Interviewer: A lone tryptophan sits on a helix at the binding site of our target, a bacterial restriction endonuclease type IV Mrr domain-containing protein.

The target sequence is: MKKSQAKGYLLEIVLAKLLKVNGYDLVTSTDNEDNEIVDLPRNGLNIKGRGAYHQFDSLGTFRITPPFTHPIRLFLEAKFYTSNKVGIDRVRMGIGILQDVNTNYSTVTMSDKELKLPKYNYNYAIFSTSGFTGDAQRLALAHKIRLIDLSSGYYSWITFFINQIVDRLFVYLS

The starting 64-residue minibinder is: MPLSAEEIIKVKRALLDVIKEAIEKGLSLKEIFERLADVIEKAIKKYYLKNKKDHFFFDNFKKD

How do they meet?

Designer: Two binder helices cover that tryptophan, Trp157, and its hydrophobic neighbors, while an aromatic tail reaches further along the target. Structures and outcomes alike come from computation, not experiment. Each variant is built on and compared with the best design so far, the template.

Interviewer: What does K30V+A37I+A43I+F61W do?

Designer: It ranks far lower, with no reliable placement on the target. In the template, Ala37 on the binder's second helix fits against target Ile13, Val14 and Lys17. That spot may tolerate little else, though any of these changes could be responsible.

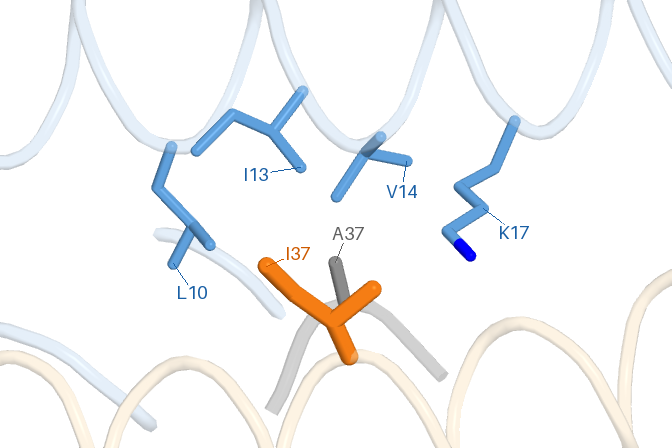
A37I near target Ile13, Val14 and Lys17, with the old side chain gray, the new one orange and target residues blue. In every panel, a dashed line is a polar contact in that particular model; the description keeps to bonds found in a majority of the models.

Interviewer: And F33Y+A43S?

Designer: Predicted binding is weaker. Both changes add hydroxyls to the second helix: binder Tyr33 loses the phenylalanine's contact with target Leu10, and Ser43 loses the alanine's with target Trp157. Polar groups probably suit these greasy surfaces poorly.

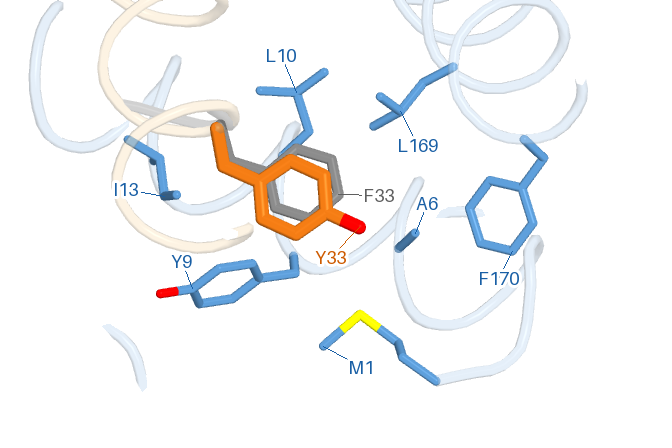
F33Y beside target Ala6, Tyr9, Leu10 and Leu169.

Interviewer: What about L16V+I32L?

Designer: It comes out behind in the prediction. The new side chains, one on each helix, still meet target Arg168 and Leu169 respectively. Binder Phe33 loses target Leu10, but the contacts offer no clear cause.

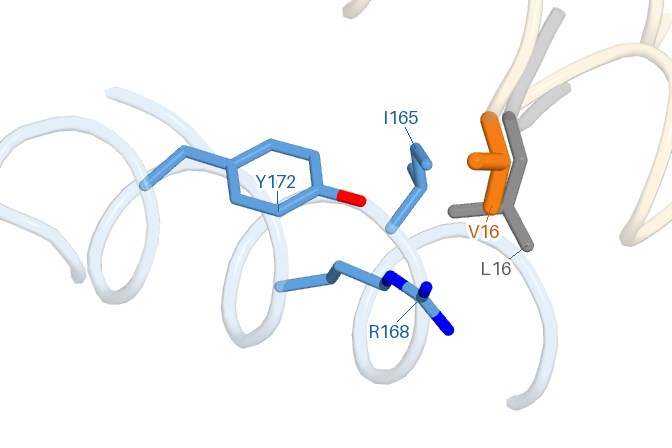
L16V near target Ile165, Arg168 and Tyr172.

Interviewer: How does L3R+E41D fare?

Designer: It ranks about level. Arg3, in the binder's opening loop, gives up target Trp157 and Phe161, while the shorter Asp41 keeps target Lys17 and trades Leu18 for Val14. The loop's packing may be dispensable.

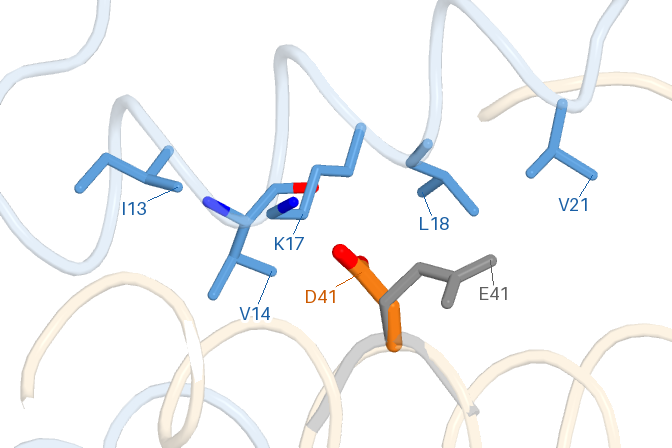
E41D with target Val14, Lys17 and Leu18.

Interviewer: What happens with I8K+F33L?

Designer: Predicted binding is essentially unchanged. Lys8 on the first helix still leans on target Phe161, presumably through its hydrocarbon stem, though binder Lys12 loses that contact. The smaller Leu33 releases target Met1 and Leu169, while binder Leu29 picks up target Met1 and Phe170, perhaps compensating.

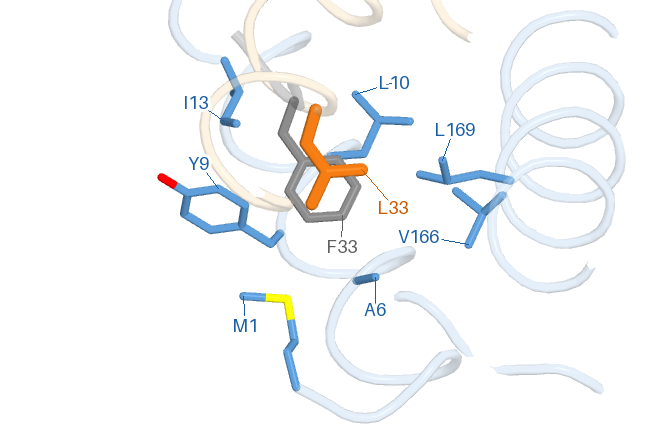
F33L among target Met1, Ala6, Tyr9, Leu10 and Leu169.

Interviewer: And V11Y+I23M+A37Q+F57Q?

Designer: It underperforms badly in silico, yielding no trustworthy complex. The template's tail residue Phe57 lies against target Leu18, Leu19, Asn22 and Phe127, a mostly nonpolar patch that glutamine may suit poorly. Binder Ala37 and two first-helix contact residues also change, so the cause is unresolved.

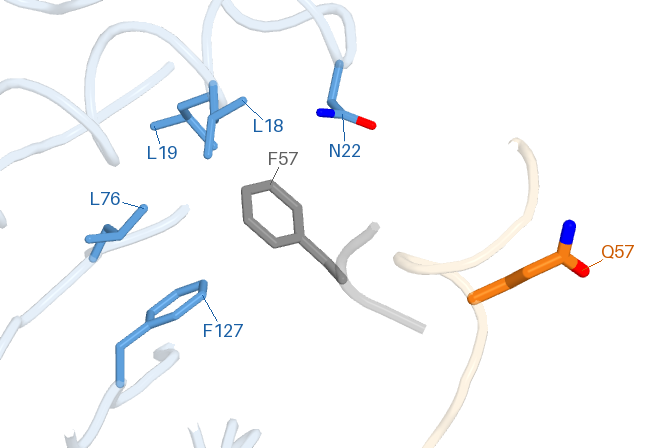
F57Q laid onto the earlier design's pose, near target Leu18, Leu19, Asn22 and Phe127.

Interviewer: What of F33Q+F58L?

Designer: The pair is computed to be highly unfavorable, and its placement is uncertain. Glutamine puts an amide where binder Phe33 meets target Ala6, Tyr9 and Leu10, plausibly a costly burial. Removing the tail's Phe58 ring from target Arg146 could also matter.

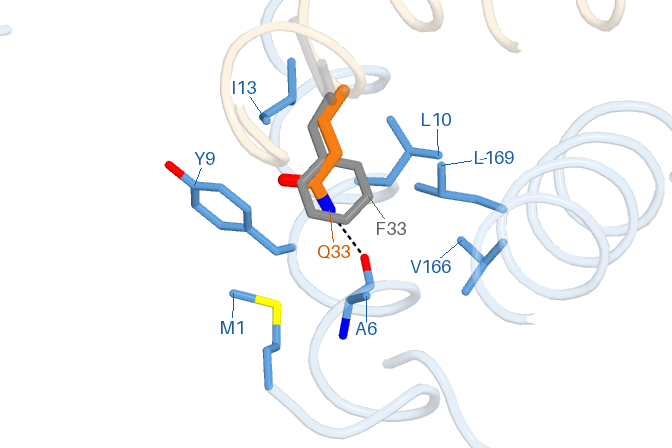
F33Q near target Ala6, Tyr9 and Leu10.

Interviewer: How about I8V+L29A+A37S+I44L?

Designer: Predicted binding is far weaker, again without a dependable pose. Binder positions 8 and 29 shrink, 37 turns polar, and 44 changes shape where the template meets target Leu18, Trp157 and Ile158. Replacing Ala37 keeps accompanying large setbacks, though never alone.

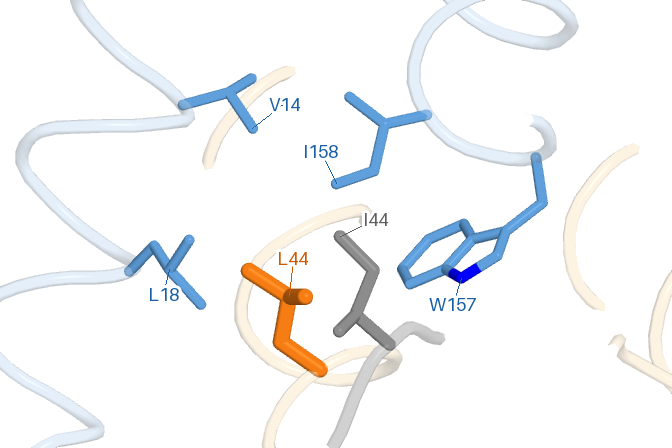
I44L beside target Val14, Leu18, Trp157 and Ile158.

Interviewer: And I8V+E34L?

Designer: That ranks lower. Binder Val8 retains target Phe161, but position 34 on the second helix exchanges a salt bridge to target Lys17 for nonpolar contact with Ile13. The lost charge pairing is a plausible cost.

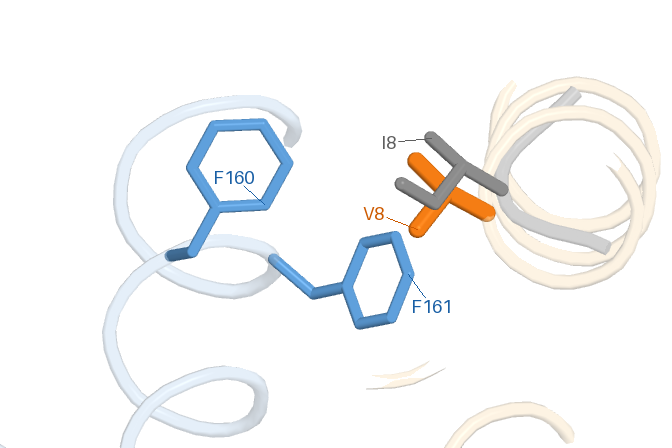
I8V near target Phe160 and Phe161.

Interviewer: What does K12Q+F33L do?

Designer: It comes out ahead in the prediction and becomes the template. Gln12 on the first helix keeps target Phe161 and adds a hydrogen bond to target Gln164, a natural partner for an amide. Binder Leu33 again sits against target Ala6, Tyr9 and Leu10, with Leu29 reaching target Met1 and Phe170. Since F33L ranks level alongside I8K, the new bond may make the difference, but K12Q is not isolated.

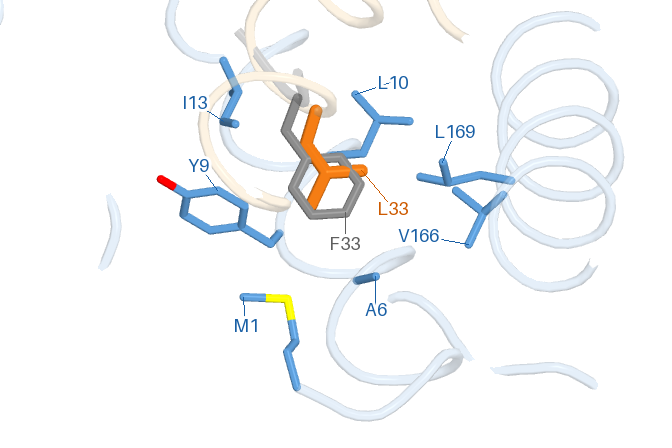
F33L with target Met1, Ala6, Tyr9 and Leu10.

Interviewer: What about Q12R+Y48F?

Designer: The ranking hardly moves. Binder Arg12 only grazes target Phe161 and Gln164, and Phe48, lacking a hydroxyl, rests on target Tyr155. Hydrogen bonds to target Gln164 and Trp157 disappear without evident cost, which cautions against crediting the Gln12 bond too much.

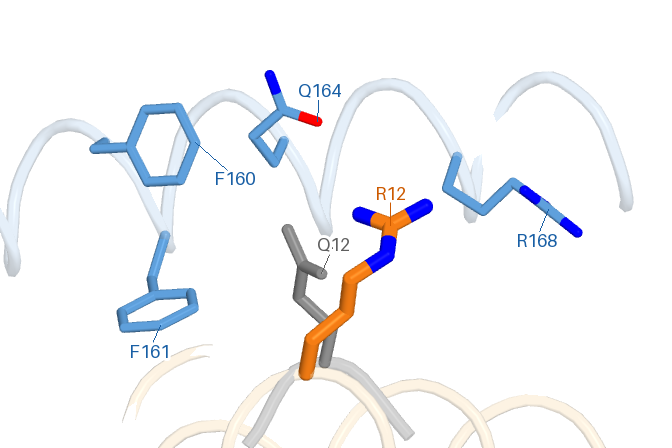
Q12R near target Phe161, Gln164 and Arg168.

Interviewer: And I19L+I40F?

Designer: Predicted binding is stronger, and both changes carry forward. On the second helix, Ile40 touches target Leu10 and Val14, whereas Phe40 spans target Val14, Ile158, Phe161 and Ile162. The larger ring seems to fill hydrophobic space between target helices. Leu19 on the first helix adds target Arg168 to Ile165, Leu169 and Tyr172, and binder Glu41 gains a salt bridge to target Lys17. Either change could be responsible.

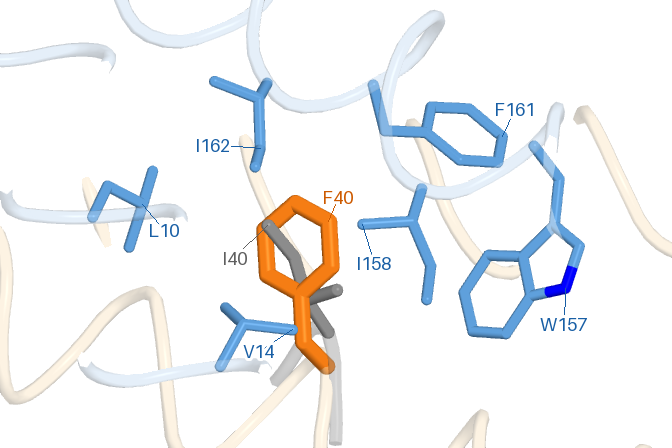
I40F among target Val14, Ile158, Phe161 and Ile162.

Interviewer: How does K20E+I44F fare?

Designer: It is computed to be roughly neutral. Binder Glu20 merely brushes target Arg168 and Tyr172. Phe44 on the second helix keeps target Leu18, Val21 and Trp157 and adds Val14, Lys17 and Ile158, so broader contact need not raise the ranking.

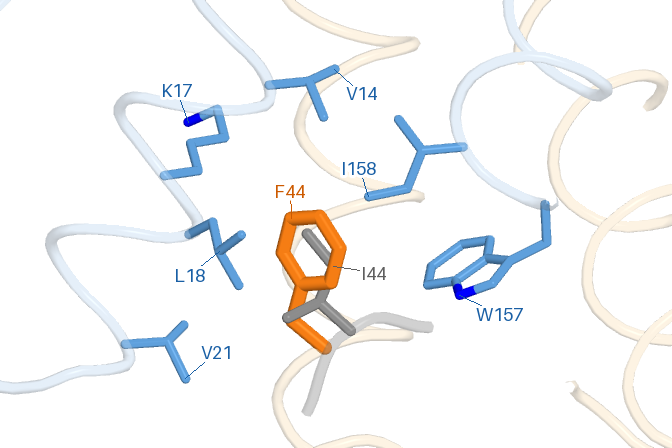
I44F beside target Val14, Leu18, Trp157 and Ile158.

Interviewer: And I44F+F57Y?

Designer: It also ties with the template in silico. Binder Phe44 spreads as before, while tail position 57 now only skims target Leu147 with either ring. The contacts don't explain why the extra packing brings nothing.

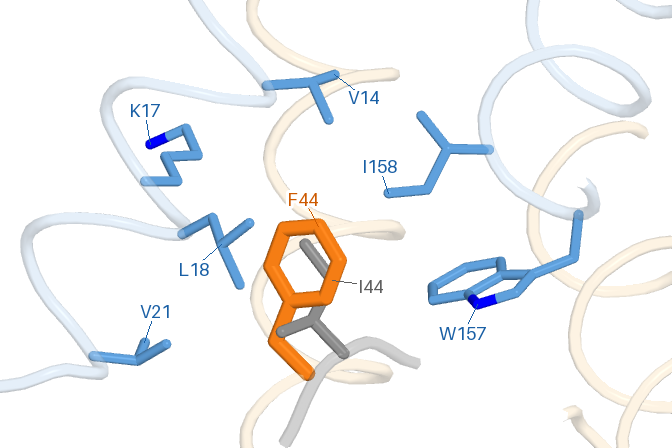
I44F with target Lys17, Leu18, Val21 and Trp157.

Interviewer: What happens with I8L+K30I+N51W+F58W?

Designer: Predicted binding stays about the same. In the tail, Trp51 swaps a backbone hydrogen bond to target Tyr154 for contact with Tyr155, and Trp58 finds target Leu141. Binder Leu8 keeps target Phe161, while Ile30 loses target Met1. Gains and losses may cancel.

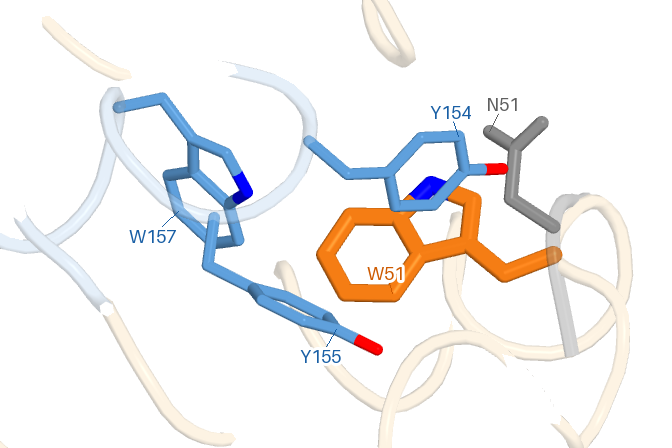
N51W near target Tyr154, Tyr155 and Trp157.

Interviewer: What about L15V+L33F+E41I+N60E?

Designer: It falls far behind in the prediction, and the binder shifts. Its Ile41 gains nonpolar contacts but forfeits the salt bridge to target Lys17, which binder Glu34 takes up. Phe33 adds target Val166, and Glu60 has no steady partner. The shorter Val15 loses target Phe161, and binder Ile8, Leu16 and Leu19 also shed contacts, suggesting that the first helix loosens.

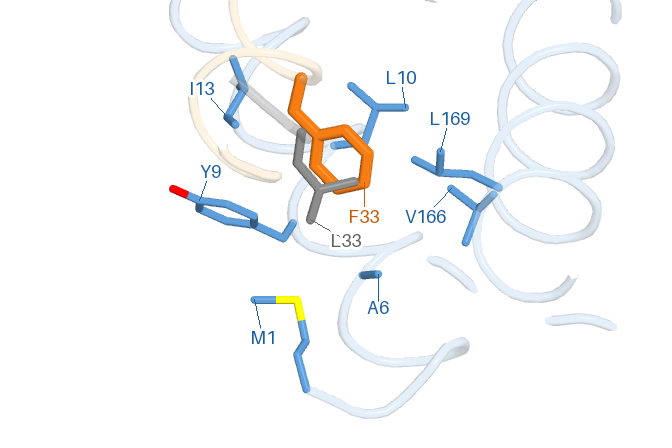
L33F among target Ala6, Tyr9, Leu10 and Val166.

Interviewer: And L3M+F61M?

Designer: There is no clear computed difference. Binder Met3 adds target Phe161 to Trp157, while Met61 leaves target Gln137 and Arg138 for Leu147. Both ends of the binder seem to accept a flexible nonpolar side chain.

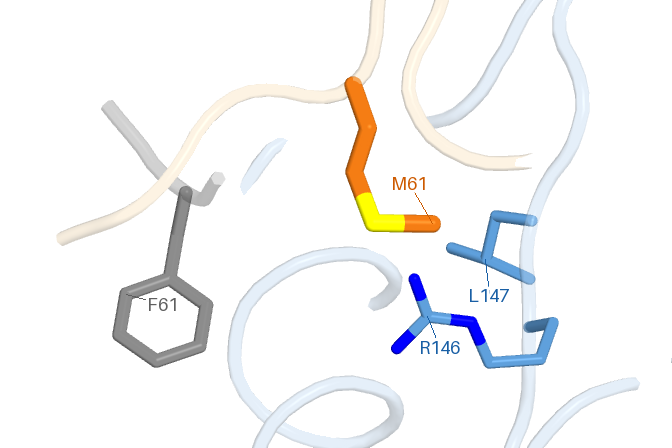
F61M near target Arg146 and Leu147, with the old binder laid onto the new pose.

Interviewer: How does I8K+I44F+Y47L+N60H fare?

Designer: It outperforms the template in silico, and all four changes are kept. The pose moves, and Leu47 on the second helix settles against target Trp157, where Tyr47 had only grazed target Tyr154. Binder Phe40 also reaches that tryptophan, and Phe44 adds target Val14 and Ile158. Lys8 keeps target Phe161, while His60 makes no lasting contact. Since I8K and I44F appear in level variants, Leu47 or the combined packing may explain the gain, but nothing isolates it.

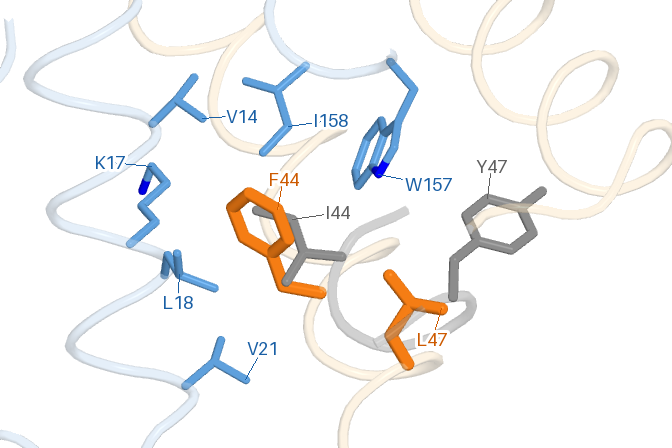
I44F+Y47L beside target Val14, Leu18, Val21, Trp157 and Ile158.

Interviewer: Which design is best overall?

Designer: That one, which ranks far higher than the start and has a confidently predicted interface. It carries I8K+K12Q+I19L+F33L+I40F+I44F+Y47L+N60H.

Its sequence is: MPLSAEEKIKVQRALLDVLKEAIEKGLSLKEILERLADVFEKAFKKLYLKNKKDHFFFDHFKKD

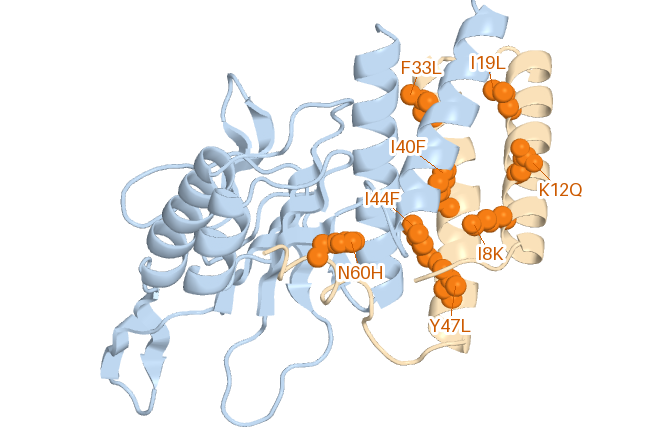
The final complex, with the target pale blue, the binder pale orange and side chains that differ from the start as orange spheres.

Interviewer: So what does this target want from a binder?

Designer: The predictions favor a continuous hydrophobic face across two helices. Binder Phe40, Phe44 and Leu47 gather around target Trp157, with the rings also reaching Val14 and Ile158. Leucines at binder 15 and 19 cover the target from Phe161 to Tyr172, and a nonpolar residue at 33 meets target Ala6, Tyr9 and Leu10. At the edges, the predictions favor acidic residues at 38 and 41 near target Lys17, glutamate at 34 by target Tyr9, and possibly glutamine at 12 facing target Gln164.

They argue against polar groups at binder 33, replacing Ala37, and shortening Leu15 or Leu16, although each warning rests on combined changes. The tail has no steady contacts in the final model, so the helices appear to carry the interface.